Interviewer: What chemical problem does this site on 4-hydroxybenzoyl-CoA thioesterase from Amorphus pose?

Designer: It offers a strand with available backbone hydrogen-bonding groups, beside aromatic side chains and proline-containing loops. A binder has to satisfy the polar backbone while covering the greasy surface next to it. All structures and outcomes here are computed, so better and worse describe predicted interfaces, with no affinity measured.

Interviewer: The target sequence is: MLEVQCEFQVDWSECDPATIVYNPNFYDWMERSINQLLDAAGTGIDKVLATDPDFRGVPLVKASADFHAPARFGDVLVRTCRIARLGRSSLDLEHRFFLGDTLIVEARQTRVWSGVDPDDRSRIRSRPIPDDVKSAFEADRVVRIRSITEG

The starting 72-residue minibinder is: SRPLEFDISVPSSIADAALASFQAALGGKAKAEKISDEDGMTRFRITLDEDASEDDAGKLWASMMSAFSRNQ

In silico complex, binder last:
């Protein structure tokens, strides 16, 4: 199954310049990992929309997280995101965050490949994952992504 | 974004501080229910209200780290 890994630093961009209190946002980091996973599969949201304008992404339908230890401002973390299981339309994702060798946060998400409902264009519904996308997700690959500091 | 239900586990030693952090960060925009306390971990079920924003979801995750920080 496909996995992405990214090393990054917990930095000042997560804080208002007027505050010294740091509030790490693992939700935003998981969203970044999902976009990187889709890009690594050759199915980035922009690319899919270019060929199927009715595509509506991979909305979250279920989540859980285990918080074992803290992260602090200035820590260098590794985030990983992998396909744990594929259904017909569903993706089970496993997110892990490491400080050195220590697993500090582990999260699980179920997301659904979705598009415009052909019977009611104001709604979305699940769609089968396309076969080429499913093959890319099933590939036994680890893609290492360096966090870019230019912004 | 849409309302979400999250199951969140923390070390039981900080569970009271974690609950206080959720309530301070989210107030009336989230409900928290303790659903288990086993093997040194306390599990909460957190439900964001239908009118909660994406920023409110981010605040939920941030509040967990605040609970750890207060143990220093």

How do they meet?

Designer: The binder's first strand pairs with the backbone of target Ala63, Ala65 and Phe67. Its second helix covers target Phe26, Tyr27, Met30, Phe67 and Pro70. Each candidate carries replacements in the binder and is compared with the parent, the best design so far.

Interviewer: What's the predicted binding outcome of R2V/P11M?

Designer: No meaningful shift, so the parent stays. Binder Met11 rests against target His68, which the proline only grazed, and Val2 brushes target Leu60. Binder Pro3 takes over from Leu4 against that leucine, so the contacts partly just change hands.

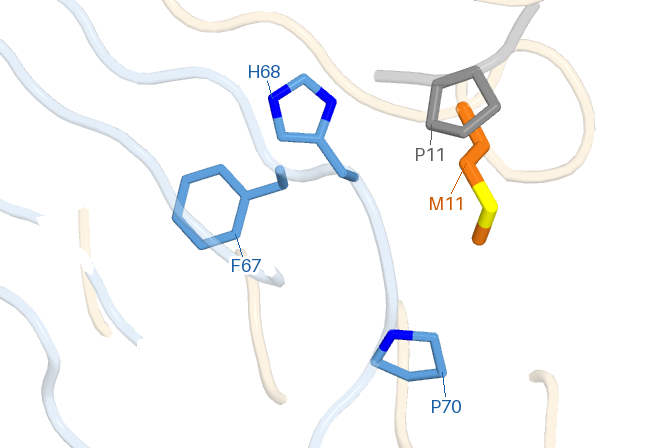
P11M near target Phe67, His68 and Pro70, with the old side chain gray, the new one orange and target residues blue. Only one of the repeated predictions is pictured each time, with dashes for its possible hydrogen bonds; the discussion ignores those that don't recur across predictions.

Interviewer: If E5H/F68I were made, would you expect a stronger or weaker binder?

Designer: Neither; it is predicted to be comparable and isn't kept. Binder position 5 skims target Ala63 either way. On the helix, Ile68 loses target His68 but keeps Phe67, Ala69 and Pro70, suggesting that an aromatic ring is dispensable there.

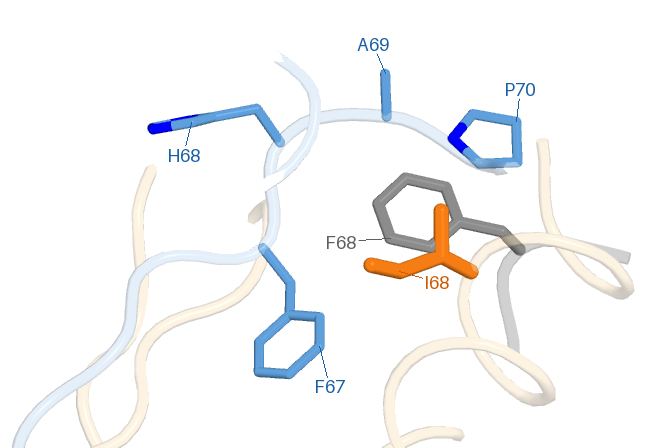
F68I beside target Phe67, His68, Ala69 and Pro70.

Interviewer: Does R2M/P11V hurt predicted binding?

Designer: Yes, badly, and no reliable docking emerges. In the parent, binder Arg2 has no lasting target contact and Pro11 has little. Both positions just tolerated other replacements, so the contacts don't explain this.

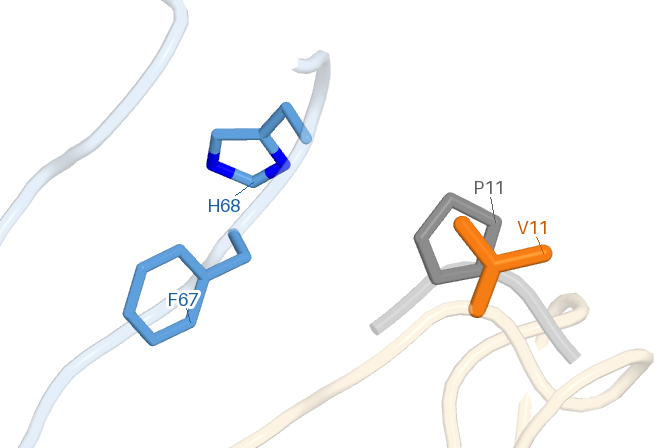
P11V near target Phe67 and His68.

Interviewer: What outcome is predicted for F44Y/A57I?

Designer: An improvement, and this becomes the parent. Binder Ile57 meets target Tyr27 as the alanine did, but offers the ring more hydrocarbon, which plausibly helps. Binder Trp61 also gains target Ala107, and Pro3 reaches target Leu60 and Val61 as Leu4 lets go. Tyr44, on the binder's third strand, makes no steady target contact, though it could contribute indirectly.

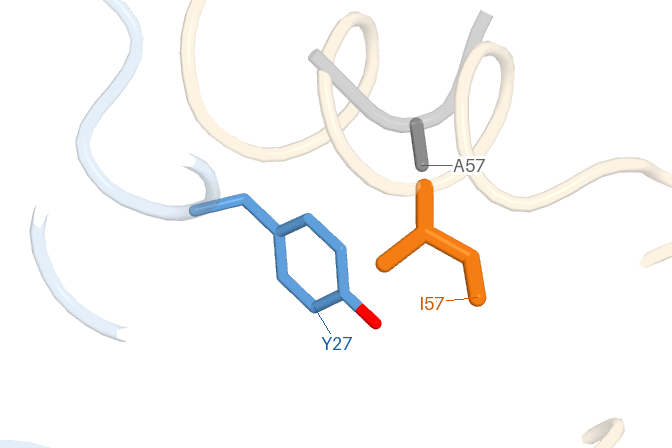
A57I beside target Tyr27.

Interviewer: Would D7M/P11A give a stronger or weaker binder in the model?

Designer: Much weaker, with no dependable placement on the target. Binder Asp7 pairs with target Ala65 through its backbone, which methionine could also do, and Pro11 is peripheral. Losing proline's rigidity might matter, but Met11 was tolerated, so the cause is unclear.

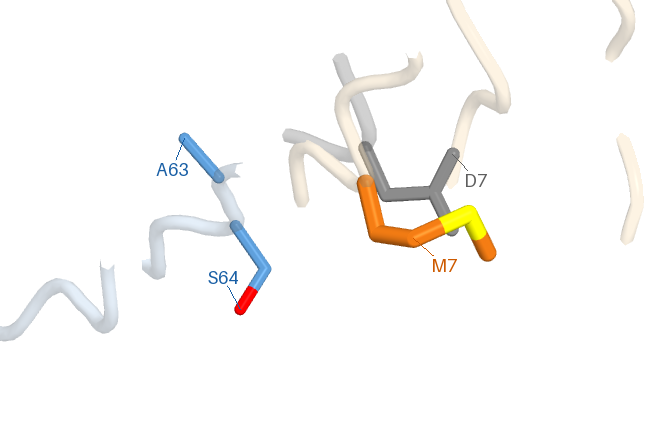
D7M near target Ala63 and Ser64.

Interviewer: Is V10A/E54D expected to hurt binding?

Designer: Yes, it hurts, and we keep the parent. Binder Glu54 hydrogen-bonds to target Tyr27; the shorter aspartate keeps contact but loses that bond, though it also escapes the like charge of target Glu31. Binder Ala10 offers less surface near target Phe67, and Pro3 loses its contacts. Either replacement could be responsible.

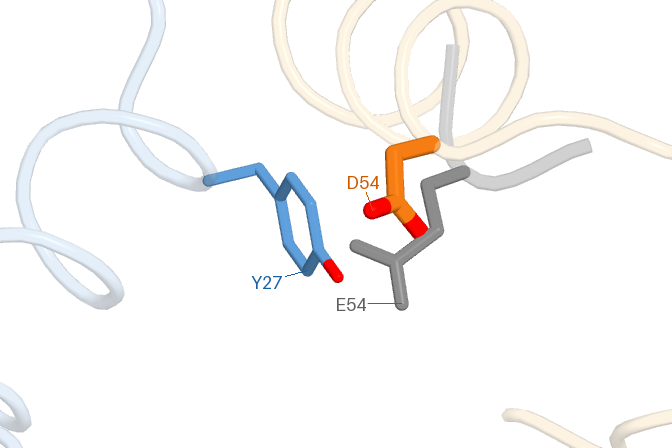
E54D beside target Tyr27.

Interviewer: What's the computed outcome of M41R/W61F?

Designer: An improvement, and both replacements carry forward. On the binder's third strand, Met41 only grazed the target, whereas Arg41 hydrogen-bonds to target His68 and the backbone of Phe67. On the helix, Phe61 gives up target Tyr27 and Ala107, gains Phe26, and keeps Met30, Ala65 and Phe67. Arginine's long reach and the smaller ring's fit are both plausible contributors.

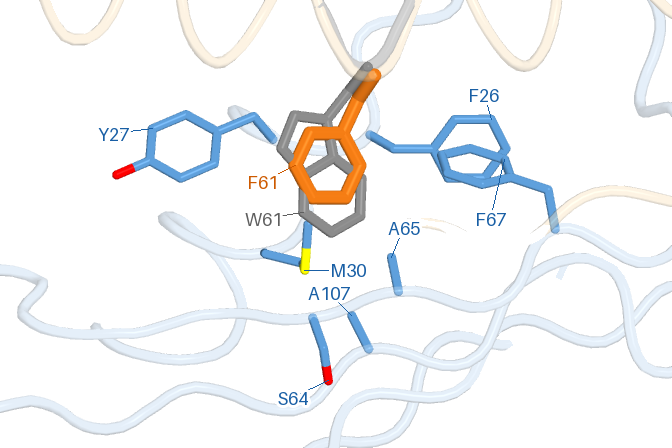
W61F among target Phe26, Tyr27, Met30, Ser64, Ala65, Phe67 and Ala107.

Interviewer: Would you expect I8V/D49S/M65Q to bind more strongly or more weakly?

Designer: Neither, in the prediction, so the parent stands. Binder Val8 keeps target Phe67 but loses Ala65, and loop position 49 stays out of contact. Binder Gln65 loses target Pro24 but hydrogen-bonds to the backbone of Ala69 and Ala71, perhaps compensating for reduced hydrophobic contact.

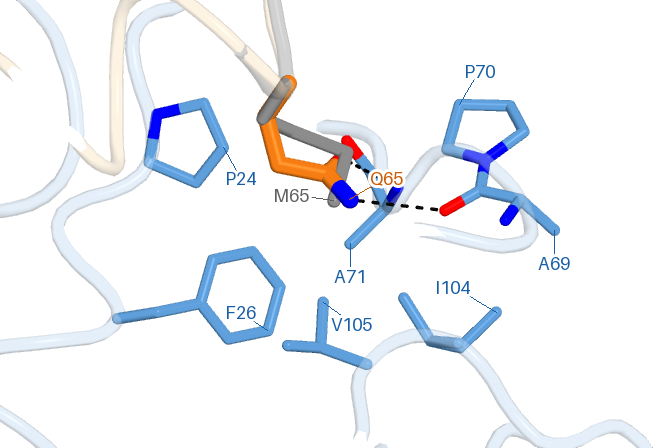
M65Q among target Pro24, Phe26, Ala69, Pro70, Ala71, Ile104 and Val105.

Interviewer: Does S9P/A62Y/F68Y hurt binding in the model?

Designer: Yes, severely, leaving no credible bound arrangement. Binder Ser9 pairs with target Ala65 and Phe67 and hydrogen-bonds to Asp66. Proline lacks both the backbone NH and the hydroxyl, making it a natural suspect. Binder Tyr62 may also crowd target Asn23 and Pro24, and Tyr68's effect can't be separated.

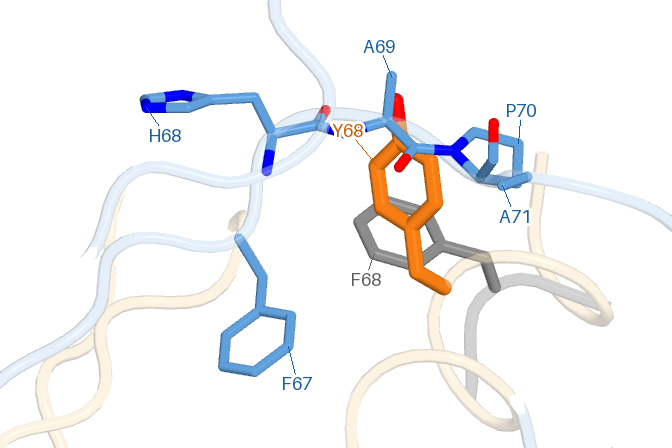
F68Y laid onto the parent's pose, beside target Phe67, His68, Ala69, Pro70 and Ala71.

Interviewer: What's the predicted result of E5Q/E54H?

Designer: No meaningful shift, and neither is adopted. Binder Gln5 still only brushes target Ala63. Binder His54 lies against target Tyr27 and Glu31, removing the pairing of negative charges, but that brings no evident gain in this combination.

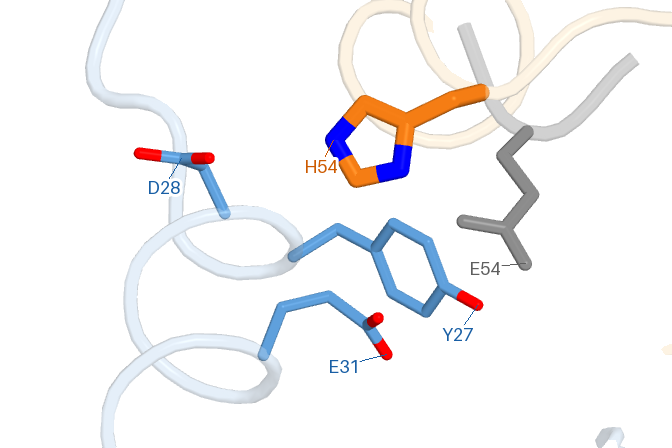
E54H near target Tyr27, Asp28 and Glu31.

Interviewer: If I8Q/R41M/R43D were made, would predicted binding be stronger or weaker?

Designer: Far weaker, with no trustworthy complex. Binder Gln8 puts a polar group where isoleucine met target Ala65 and Phe67. Met41 cannot make the arginine's hydrogen bonds, and binder Asp43 swaps a salt bridge with target Asp66 for likely repulsion. Any of these could contribute.

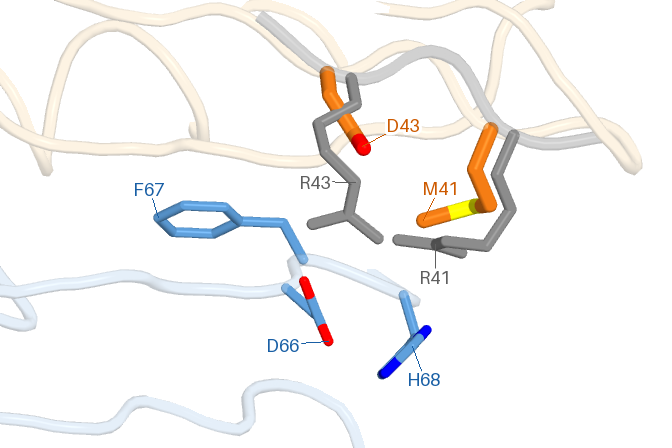
R41M/R43D near target Asp66, Phe67 and His68.

Interviewer: Does D7Q/V10M hurt modelled binding?

Designer: Yes, so the parent remains. Binder Gln7 keeps the backbone pairing with target Ala65 but loses it with Ala63. Binder Met10 only skims target Phe67, where valine sat firmly. Together they appear to loosen the strand.

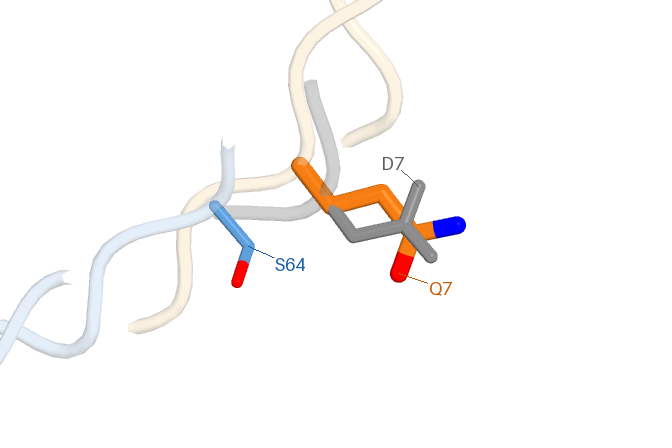
D7Q beside target Ser64.

Interviewer: What do the predictions make of F6N/P11E?

Designer: A large reduction, with the binder's position left uncertain. Binder Phe6 covers target Leu60 and Ala63, a nonpolar patch that asparagine probably suits poorly. Glu11 also adds a charge near target Phe67 and His68, so the blame can't be assigned.

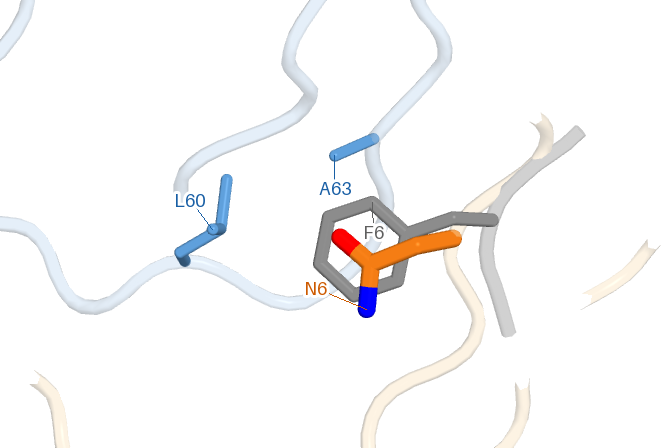
F6N near target Leu60 and Ala63.

Interviewer: Stronger or weaker, as computed, for M64F/M65Q?

Designer: Weaker, and it is set aside. Binder Phe64 meets target Phe67 as methionine did. Binder Gln65 loses target Pro24 and Pro70, and this time forms no hydrogen bonds to the loop backbone. Since glutamine was tolerated earlier, its bulkier neighbour may prevent that compensation.

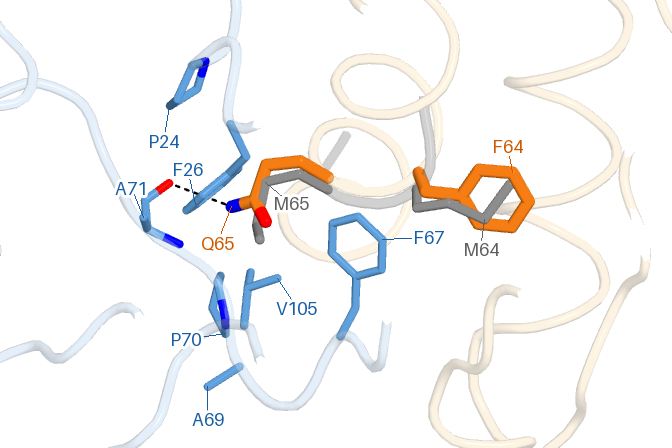
M64F/M65Q among target Pro24, Phe26, Phe67, Ala69, Pro70, Ala71 and Val105.

Interviewer: Is F6Y/D7G predicted to hurt binding?

Designer: No, it is essentially unchanged, and the parent stays. Binder Tyr6 still covers target Leu60 and Ala63, while Gly7 retains the pairing with target Ala63 and Ala65. Position 7 seems to work mainly through its backbone.

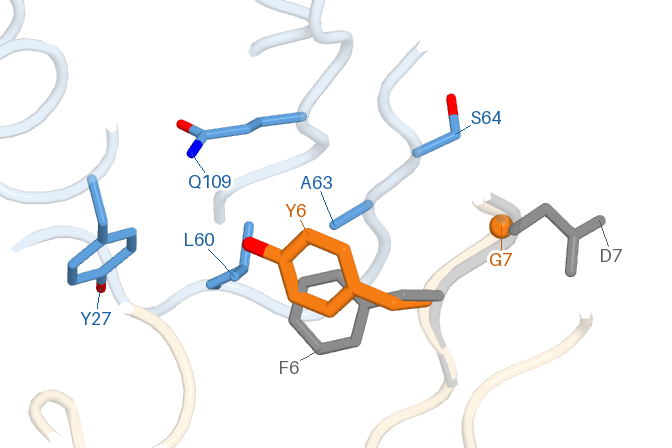
F6Y/D7G near target Tyr27, Leu60, Ala63, Ser64 and Gln109.

Interviewer: What's the expected outcome of S9I/G58L/F68W?

Designer: A large reduction. Binder Ile9 keeps its backbone pairing but loses the hydrogen bond to target Asp66. Binder Leu58 reaches target Asn25, Tyr27 and Asp28, while Trp68 keeps the phenylalanine's partners. Binder Arg41 switches from target His68 to Asp66, and Arg43 loses its salt bridge. The added bulk may disturb this polar network.

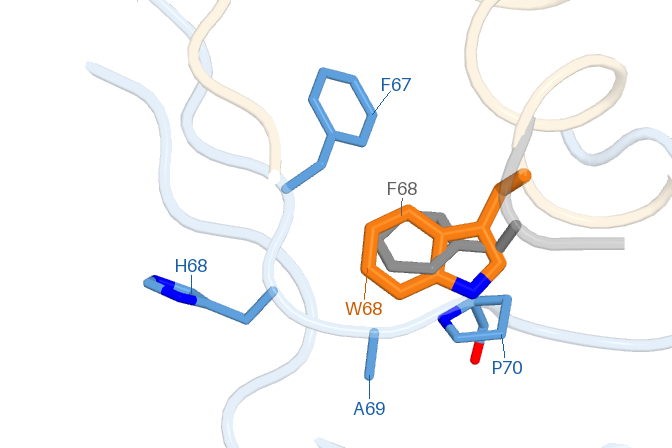
F68W beside target Phe67, His68, Ala69 and Pro70.

Interviewer: Would I8R/P11D/A62D strengthen or weaken predicted binding?

Designer: Weaken it greatly; no convincing docking remains. Binder Ile8 lay against target Ala65 and Phe67, and binder Ala62 against target Asn23 and Pro24. Burying charges there probably costs hydration without supplying partners, though Asp11 may contribute too.

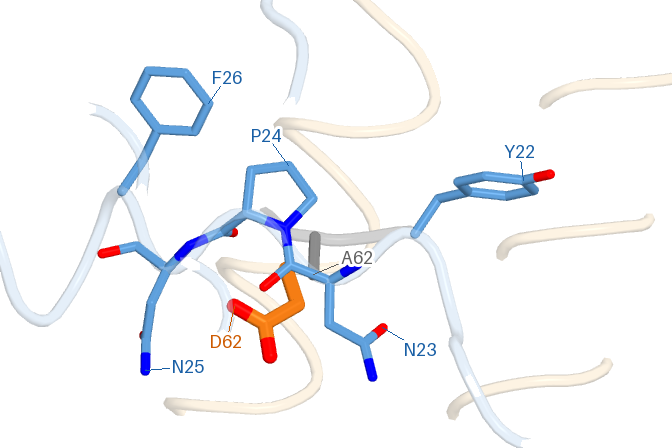
A62D laid onto the parent's pose, near target Tyr22, Asn23, Pro24, Asn25 and Phe26.

Interviewer: Does F6I/E54T/F68V hurt computed binding?

Designer: No, it helps, and becomes the parent. Binder Ile6 keeps target Ala63, and Thr54 keeps target Tyr27 without a negative charge near Glu31. Binder Val68 retains only target Ala69 and Pro70, but Met65 gains target Ala71, and Ser69 forms hydrogen bonds with target Ala71 and Arg72. A smaller residue at 68 may let the helix settle against that loop, although no candidate isolates it.

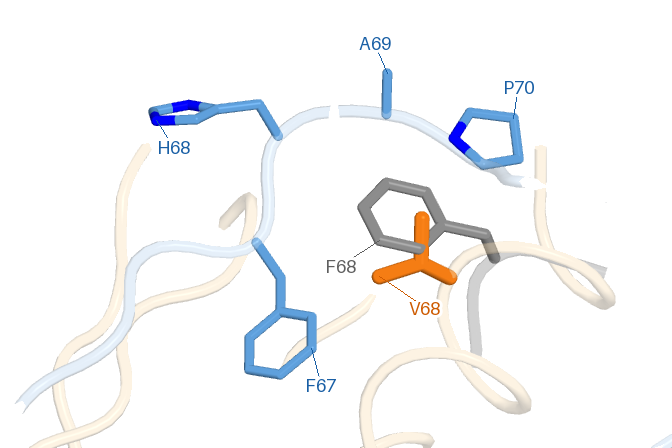
F68V beside target Phe67, His68, Ala69 and Pro70.

Interviewer: What's the predicted binding outcome of I8V/S9A?

Designer: No meaningful shift, so it isn't kept. Binder Val8 again loses target Ala65. Binder Ala9 preserves the backbone pairing but cannot make serine's bond to target Asp66, which gains a salt bridge from binder Arg41. The serine hydroxyl appears dispensable here.

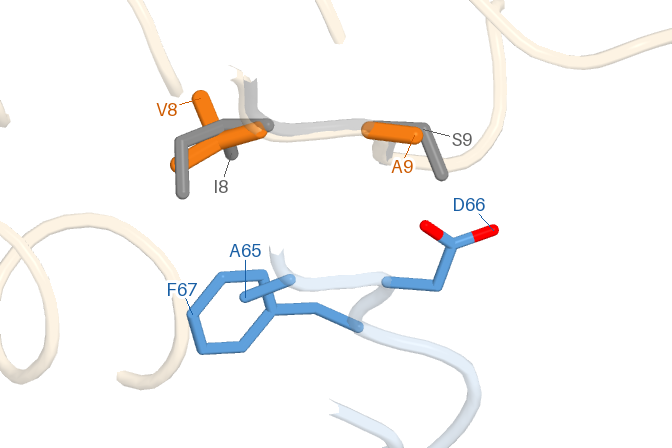
I8V/S9A beside target Ala65, Asp66 and Phe67.

Interviewer: Which design comes out best overall?

Designer: The one carrying F6I/M41R/F44Y/E54T/A57I/W61F/F68V. It is predicted to be far better than the start, with a confidently modelled interface.

Its sequence is: SRPLEIDISVPSSIADAALASFQAALGGKAKAEKISDEDGRTRYRITLDEDASTDDIGKLFASMMSAVSRNQ

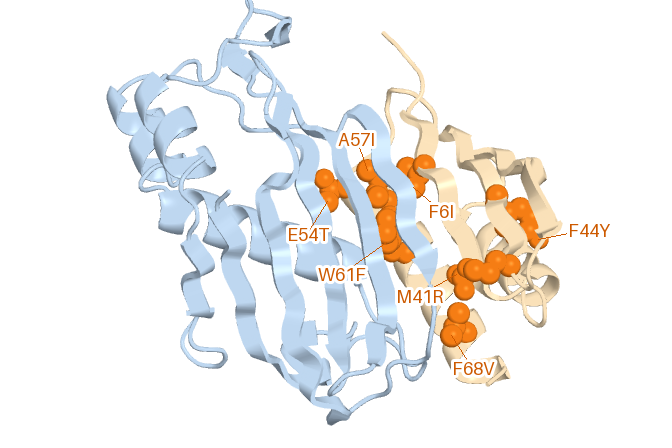
The whole final complex, with the target pale blue, the binder pale orange and side chains that differ from the start as orange spheres.

Interviewer: So what does this target want from a binder?

Designer: The predictions favor a strand whose positions 7 and 9 pair with the backbone of target Ala63, Ala65 and Phe67. Position 9 does best small, as serine or alanine, with hydrophobic side chains at binder 6 and 8 and valine at 10. Binder Arg41 and Arg43 suit the polar patch around target Asp66 and His68.

On the binder's helix, they favor Thr54 and Ile57 against target Tyr27, then Phe61, Met64 and Met65 over the surface around target Phe26 and Phe67. Small residues at binder 62 and 68 fit beside the target's loops, and binder Ser69 bonds to the backbone beyond target Pro70.

They disfavor candidates with proline at binder 9, strongly polar or charged residues at 6, 8 or 62, an acid facing target Asp66, or added bulk at several helix and strand contacts at once. Because replacements came in groups, these preferences are inferences about combinations.